# Mutating a minibinder against glucose-6-phosphate 1-epimerase

The starting design is a 70-residue minibinder that lays two strands along strands of its target, glucose-6-phosphate 1-epimerase from flowering plants (possibly one domain of the enzyme). Every structure and outcome here is computed, and none is measured in an assay.

Target sequence: PFLEYIRAPGGLDKVVLRGRRSCSVEIRLFGGQVTSWKNDHGEELLFVSSKAIKPPKPFRGGIPICFPQFGTQGNLEQHGFARNRLWAIDDNPPPLPVNPAIKAFVDLILKPSEDDLKMWPHSFEFRLRIALGAGGDLSLTSRIRNTNTDGRPFSYTFAFHTYFSVSDIR

Starting binder: GKKKVKELILPAEVEIGPLPDTPVEYELTIIQFPDGRVEVYKKAISELNPDAVKMKPPRIIIPRYEEEVN

Predicted starting complex, target first:
Amino acid sequence: PFLEYIRAPGGLDKVVLRGRRSCSVEIRLFGGQVTSWKNDHGEELLFVSSKAIKPPKPFRGGIPICFPQFGTQGNLEQHGFARNRLWAIDDNPPPLPVNPAIKAFVDLILKPSEDDLKMWPHSFEFRLRIALGAGGDLSLTSRIRNTNTDGRPFSYTFAFHTYFSVSDIR
Amino acid sequence: GKKKVKELILPAEVEIGPLPDTPVEYELTIIQFPDGRVEVYKKAISELNPDAVKMKPPRIIIPRYEEEVN
Repeated sequence: PFLEYIRAPGGLDKVVLRGRRSCSVEIRLFGGQVTSWKNDHGEELLFVSSKAIKPPKPFRGGIPICFPQFGTQGNLEQHGFARNRLWAIDDNPPPLPVNPAIKAFVDLILKPSEDDLKMWPHSFEFRLRIALGAGGDLSLTSRIRNTNTDGRPFSYTFAFHTYFSVSDIR
Repeated sequence: GKKKVKELILPAEVEIGPLPDTPVEYELTIIQFPDGRVEVYKKAISELNPDAVKMKPPRIIIPRYEEEVN
């Protein structure tokens, strides 16, 4: 199958996207974090620390999502809280991609908890589309919407923080 | 050969709001290719003022190398 949901005792754990050949992408719902990206030869392209930290602590490696704070530029913990939260499958996703090269995708969503709002008092919807193309390319689309009802704007800093595994220096 | 780590960091600073002079939503698409190339696409949603989007460009990515221990 092009899309596979993997469950654990606590509920939905991961999503796997597969191409026709050996390429694949694995996304952990905790953090909305890509934890594996393999090319058409089945070779892992991402670095994951051999000392990986299990939830609820940040997972080092793959593609962490830094939101609403990149680095220490603000009052939150380093790289913000999004990578330390359980994301959900988006029940009301954006329109389907018009790009015919996209072969598999999943839409995730993060909304603030009451605790998140205490630390960062701004209402948002963070939608994330992760897509795998025909050539094994990986597409990440972040859509961040201000949902404050009081008309207040907010600012954020953000990053996709990809850890590539390289076999050698050329 | 030895395993190495290369970091790709695509930061952004964005202001969004439900006000006439700010976008209500910001969309950032990154396409990463197996050979290491990256394409970046940005789209701001503002129905009242298309010039209201204030976004610093993504910082230039400075690759970092980290040898795997073991």

The binder's first strand, Val5 to Ile16, makes backbone hydrogen bonds with the target from Phe164 back to Phe154. Its second, Val24 to Phe33, pairs with the target from Asn146 back to Leu138. Binder side chains rest against the target's aromatic rings, while binder Glu25 and Glu27 form salt bridges to target arginines. Each round mutates the running best, initially this design, and is compared with it. All mutations are in the binder.

Round 1. Problem: Does p.Asp51Glu weaken the interaction between binder and target? Solution: No, the predicted interaction is essentially unaffected. Neither acid makes lasting contact with the target from this loop, so the extra length probably has nothing to act on. The starting design remains the running best.

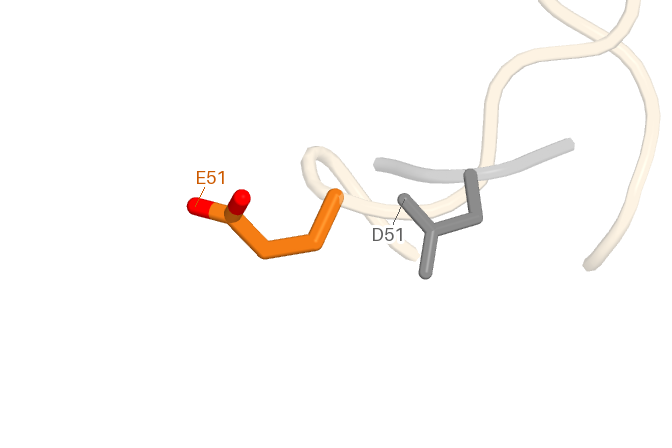
The p.Asp51Glu site, old binder overlaid on the new pose, with the old side chain gray and the new orange; target residues, blue in close-ups, are too distant to appear. In every panel, a dashed line is a polar contact in that particular model; only those that persist from model to model count as bonds in the text.

Round 2. Problem: How do p.Lys6Glu, p.Leu10Phe and p.Phe33Ile together change affinity for the target? Solution: They lower predicted affinity sharply and are discarded. Beforehand, binder Lys6 and Leu10 pair with the backbone of target Phe164 and Phe160, and binder Phe33 rests on target Asp137. Afterward, the binder cannot be placed reliably. A reversed charge, added bulk or a lost ring could each disturb these strands, but their effects cannot be separated.

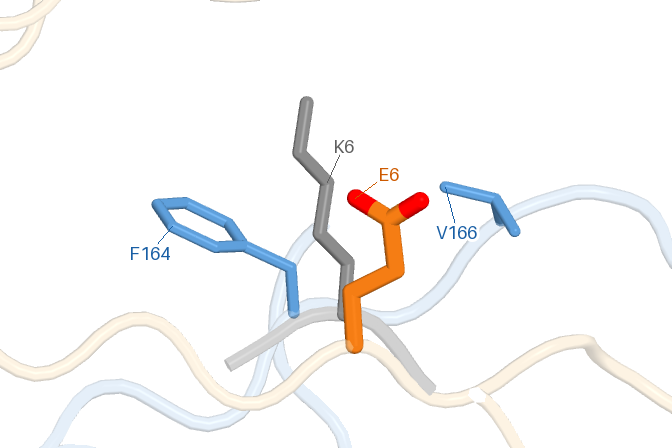
The p.Lys6Glu site with target Phe164 and Val166.

Round 3. Problem: Does p.Lys4Ala reduce binding to the target? Solution: No, it increases predicted binding, and Ala4 joins the running best. This loop residue keeps its backbone hydrogen bond to target Val166 and its contact with Ile169, though it stops packing against Val166. Far along the chain, binder Asn70 gains a hydrogen bond to the backbone of target Ser50. The long, charged lysine seems unnecessary where the backbone provides the attachment.

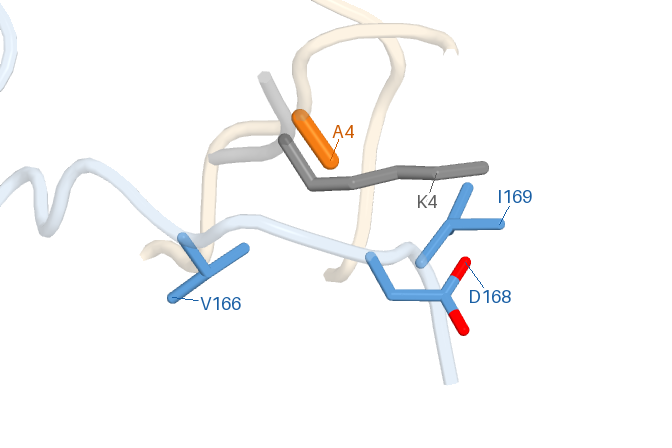
The p.Lys4Ala site with target Val166, Asp168 and Ile169.

Round 4. Problem: What is the impact of p.Val69Asp on binding strength? Solution: Predicted binding strength decreases, so Val69 stays. In the binder's tail, valine lies against target Phe47 and Tyr163, and its backbone bonds to target Arg60. Aspartate instead hydrogen-bonds to target Ser50, while binder Glu66 gains a salt bridge with Arg60. The new polar contacts apparently fail to repay the lost hydrophobic packing.

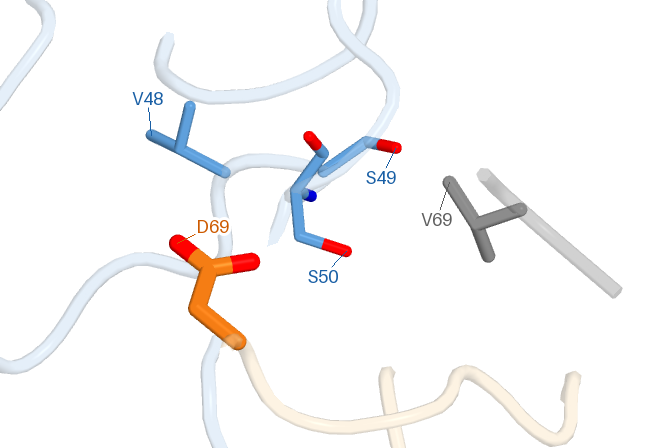
The p.Val69Asp site, old binder overlaid on the new pose, with target Val48, Ser49 and Ser50.

Round 5. Problem: Does p.Glu13Phe weaken the interaction? Solution: Yes, it weakens the modelled interaction and is dropped. Glutamate in the first strand lies against target Thr157, and phenylalanine reaches Ser155 as well. Both neighbors are small and polar, so they may offer a hydrophobic ring little reward despite the wider contact.

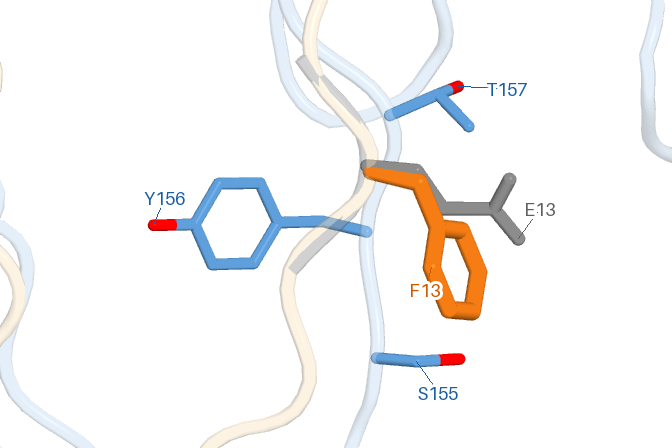
The p.Glu13Phe site with target Ser155, Tyr156 and Thr157.

Round 6. Problem: How does p.Phe33Trp change affinity? Solution: It is predicted to lower it greatly, and Phe33 stays. At the end of the second strand, tryptophan touches target Asp137 as phenylalanine does. However, binder Pro34 loses its contact with Asp137, and binder Ala4 and Lys6 stop packing against target Ile169 and Phe164. The larger ring may unsettle this end of the interface.

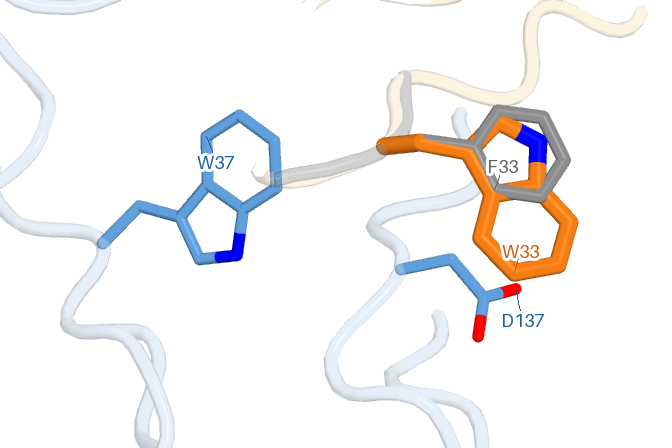
The p.Phe33Trp site with target Trp37 and Asp137.

Round 7. Problem: Does p.Phe33Met reduce binding? Solution: Yes, computed binding falls steeply, and the mutation is rejected. Methionine gives up phenylalanine's contact with target Asp137 and finds no stable replacement. The binder shifts, and its Leu10 loses the backbone bond to target Phe160, although its Lys2 gains one to target Asp168. With both a larger ring and a flexible chain faring badly, the position seems to need phenylalanine's particular shape.

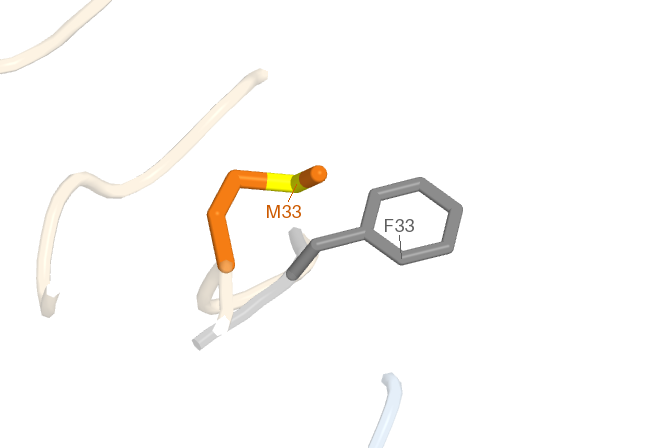
The p.Phe33Met site, old binder overlaid on the new pose, with no target residue near enough to draw.

Round 8. Problem: What does p.Glu13Ile do to binding strength? Solution: Predicted strength decreases, so Glu13 remains. Isoleucine keeps the contact with target Thr157, but packing is lost elsewhere, including that of binder Ile60 against target Phe70. Branched side chains generally suit strands, yet here that may not make up for removing a polar, charged group.

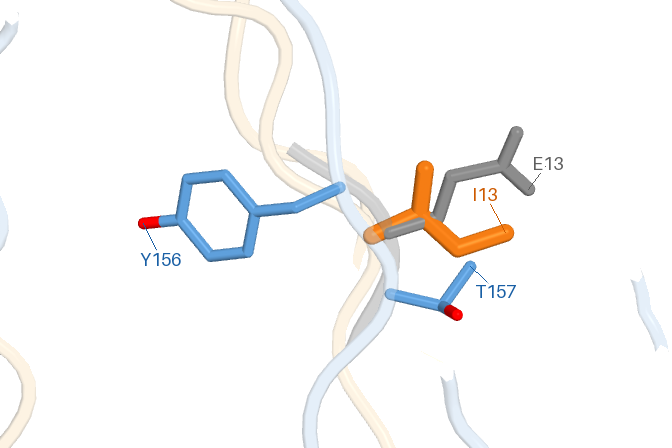
The p.Glu13Ile site with target Tyr156 and Thr157.

Round 9. Problem: Does p.Pro11Ile weaken the interaction? Solution: No, the predicted interaction tightens, and Ile11 is carried forward. Both residues lean on target Phe70, and some packing elsewhere is lost, so the contacts alone do not explain the gain. Proline lacks a backbone NH and fits poorly in the middle of a strand. Isoleucine plausibly makes the first strand more regular while still offering Phe70 a hydrophobic partner.

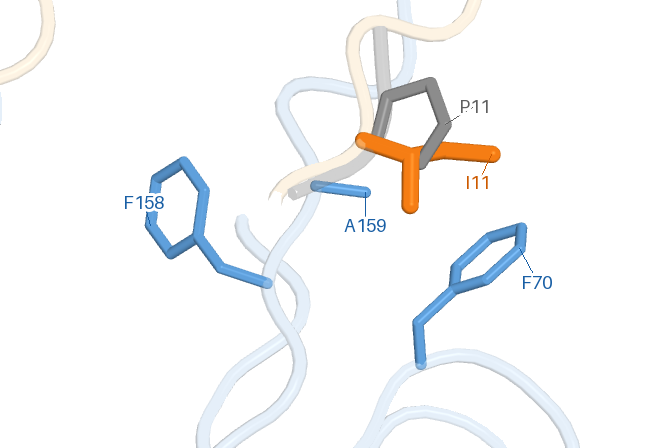
The p.Pro11Ile site with target Phe70, Phe158 and Ala159.

Round 10. Problem: How do p.Ala12Arg, p.Glu25Asn and p.Leu28Asn change affinity? Solution: Expected affinity drops sharply, and none is kept. Binder Arg12 retains the backbone bond to target Phe158 and adds packing there. In the second strand, Asn25 forfeits the salt bridges to target Arg143 and Arg145, and Asn28 loses leucine's packing against Phe158. Binder Val24 and Tyr26 also lose their backbone pairing with the target. That strand appears to loosen, though no single mutation can be blamed.

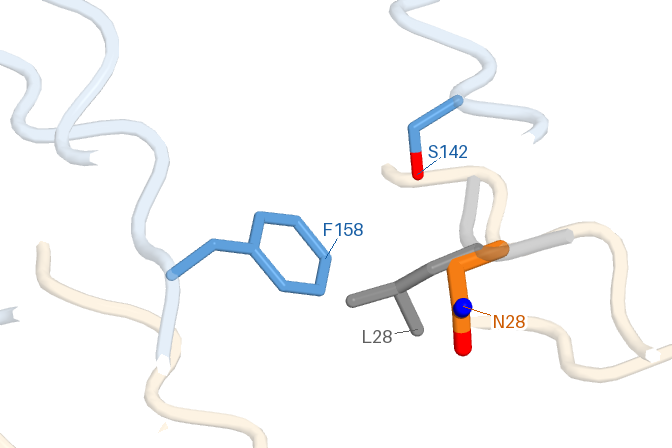
The p.Leu28Asn site with target Ser142 and Phe158.

Round 11. Problem: Does p.Glu13Leu reduce binding? Solution: Yes, it reduces predicted binding and is set aside. Leucine touches target Thr157 as glutamate does, so the contacts give no clear cause. Phenylalanine, isoleucine and leucine all fall short here, suggesting that this position prefers glutamate's polarity or charge to a hydrophobic side chain.

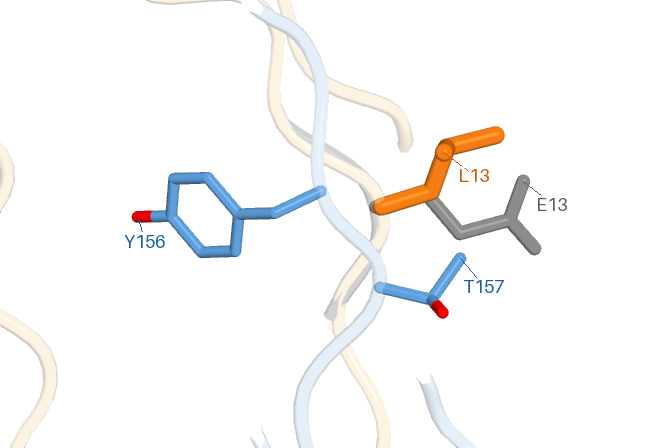
The p.Glu13Leu site with target Tyr156 and Thr157.

Round 12. Problem: What is the impact of p.Pro18Ala, p.Gln32Leu and p.Ser46Ala on binding strength? Solution: Computed strength increases, and all three enter the running best. In the second strand, Leu32 trades glutamine's hydrogen bond to target Thr162 for packing against Phe164, still touching Trp37 and pairing with Leu138. In the binder's loops, Ala18 keeps proline's contact with target Gly151 but not Asn146 or Arg152, Gly17 gains a backbone bond to target Asn146, and position 46 has no persistent contact either way. Leucine between aromatic rings is an appealing explanation, but the credit belongs to the set.

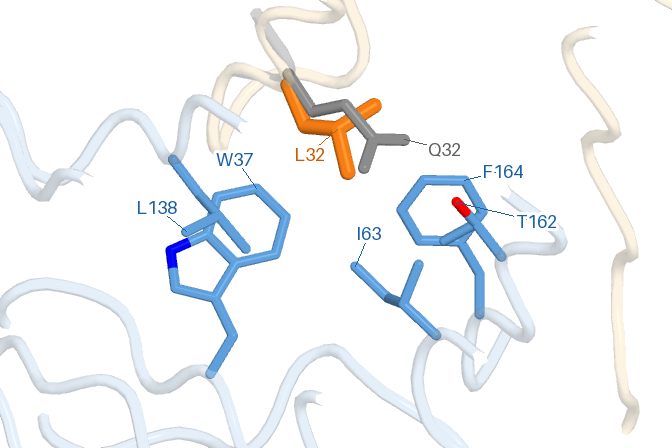
The p.Gln32Leu site with target Trp37, Ile63, Leu138, Thr162 and Phe164.

Round 13. Problem: Does p.Ile31Glu weaken the interaction? Solution: No, the modelled interaction is about the same, and Ile31 stays. Both side chains meet target Ser139 from the second strand. Glutamate also brings a negative charge near target Asp137, a repulsion that surrounding water may soften.

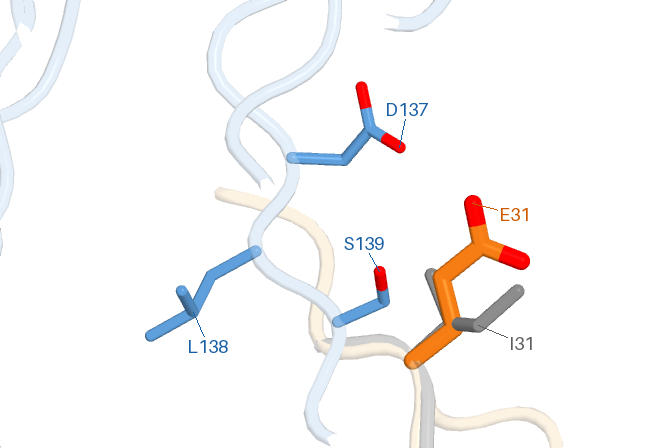
The p.Ile31Glu site with target Asp137, Leu138 and Ser139.

Round 14. Problem: How does p.Leu32Phe change affinity? Solution: It is predicted to leave it about unchanged, so Leu32 is retained. Phenylalanine preserves leucine's contacts with target Trp37 and Phe164 and extends the packing to Ile63, Leu138, Leu140 and Thr162. This largely hydrophobic pocket seems to have room for a ring, but filling it further brings no evident gain.

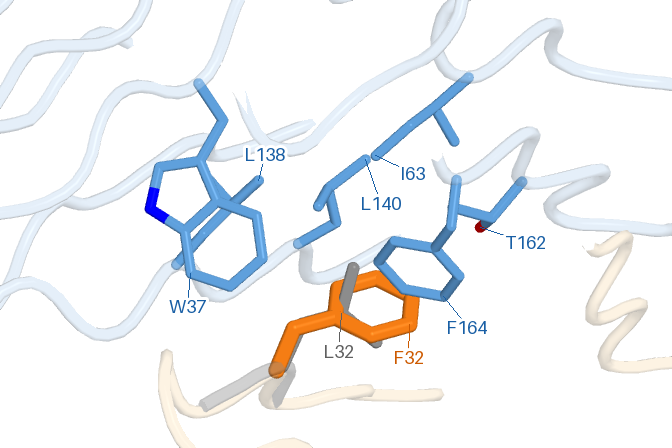
The p.Leu32Phe site with target Trp37, Ile63, Leu138, Leu140, Thr162 and Phe164.

Round 15. Problem: Does p.Lys6Arg reduce binding? Solution: No, predicted binding holds, and the running best keeps Lys6. Arginine maintains the first strand's backbone bond to target Phe164 and adds contact with Val166. Both side chains are long and positive, which probably makes them interchangeable here.

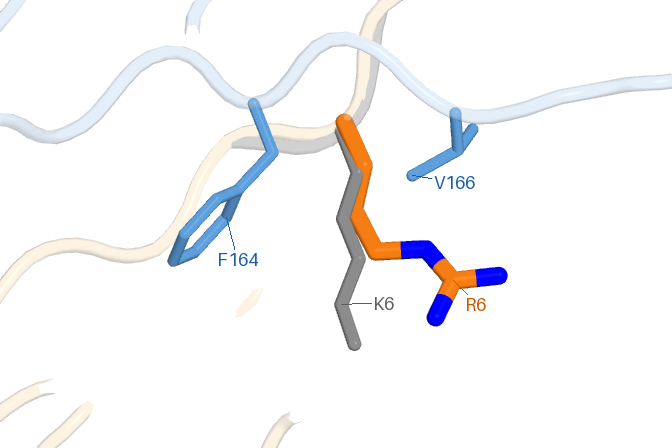
The p.Lys6Arg site with target Phe164 and Val166.

Round 16. Problem: What do p.Leu8Ser, p.Glu15Ile and p.Leu28Met do to binding strength? Solution: Predicted strength decreases greatly, and the set is discarded. Binder Ser8 still pairs with target Thr162 and touches Phe164, while Ile15 settles against target Ser155, which glutamate only grazes. Binder Met28 keeps its pairing with target Ser142 and its packing against Phe158, but loses an additional hydrogen bond to Ser142. These modest changes hardly explain so large a drop. Small, polar serine may cover Phe164 poorly, though its effect is not isolated.

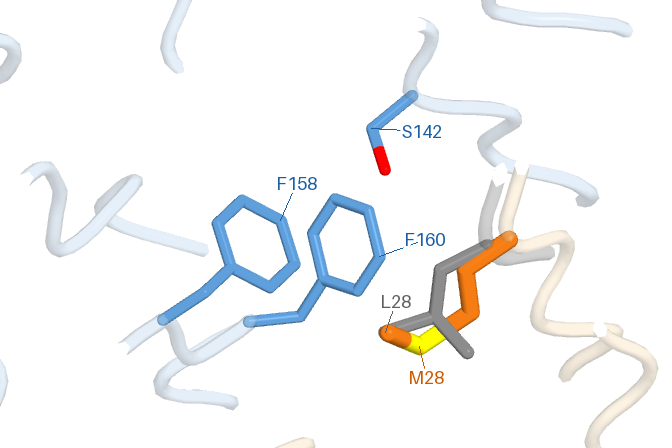
The p.Leu28Met site with target Ser142, Phe158 and Phe160.

Round 17. Problem: Does p.Ala18Asp weaken the interaction? Solution: No, the computed interaction is essentially unaffected, and Ala18 stays. Alanine touches Gly151 in a target loop. Aspartate adds a hydrogen bond to that residue's backbone and a contact with target Asn148, but sits near the like charge of target Asp150. The attraction and repulsion may cancel.

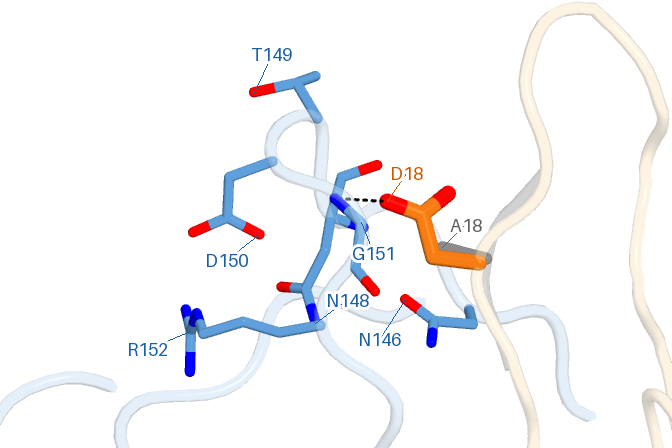
The p.Ala18Asp site with target residues including Asn148, Asp150 and Gly151.

The best design overall comes from round 12 and carries p.Lys4Ala, p.Pro11Ile, p.Pro18Ala, p.Gln32Leu and p.Ser46Ala. It is predicted to bind far better than the starting design, and its interface is modelled with confidence.

Final binder: GKKAVKELILIAEVEIGALPDTPVEYELTIILFPDGRVEVYKKAIAELNPDAVKMKPPRIIIPRYEEEVN

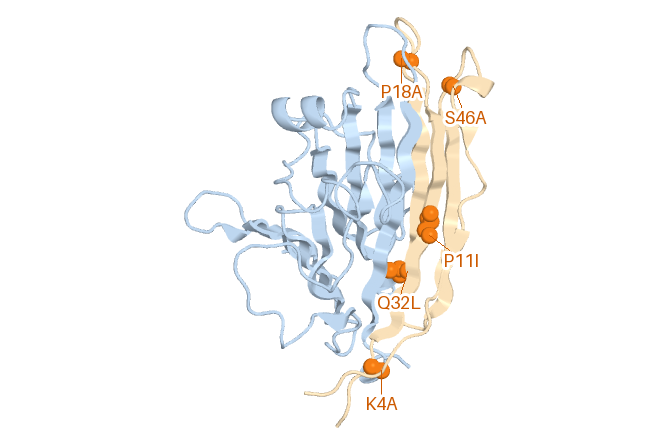
The whole final complex, with the target pale blue, the binder pale orange and side chains that differ from the start as orange spheres.

What does this target want from a binder? The predictions favor two strands whose backbones pair with the target's, through the even-numbered binder positions from 4 to 16 and from 24 to 32. Along them, hydrophobic side chains meet the target's aromatic rings: binder Leu8 on Phe164, Ile9 and Ile11 on Phe70, Leu10 and Ile30 on Phe160, and Leu28 on Phe158. Leucine or phenylalanine serves at binder position 32, beside target Trp37 and Phe164. Isoleucine is preferred to proline at position 11, and alanine to lysine at position 4.

The favored design also keeps Phe33 beside target Asp137, a hydrophobic Val69 in its tail, Glu13 over target Thr157, and Glu25 facing target Arg143 and Arg145. The evidence for binder positions 8, 10, 25 and 28 comes only from contacts and combined mutations. There is some freedom elsewhere, with Arg6, Asp18, Glu31 and Glu51 each tolerated in the binder.

The predictions argue against large hydrophobic residues at binder position 13, tryptophan or methionine at 33, aspartate at 69, and combinations that put small polar residues in place of the strand leucines. Extra contacts alone do not reliably improve predicted binding, which seems to depend more on preserving the strand pairing and matching each side chain to its surroundings.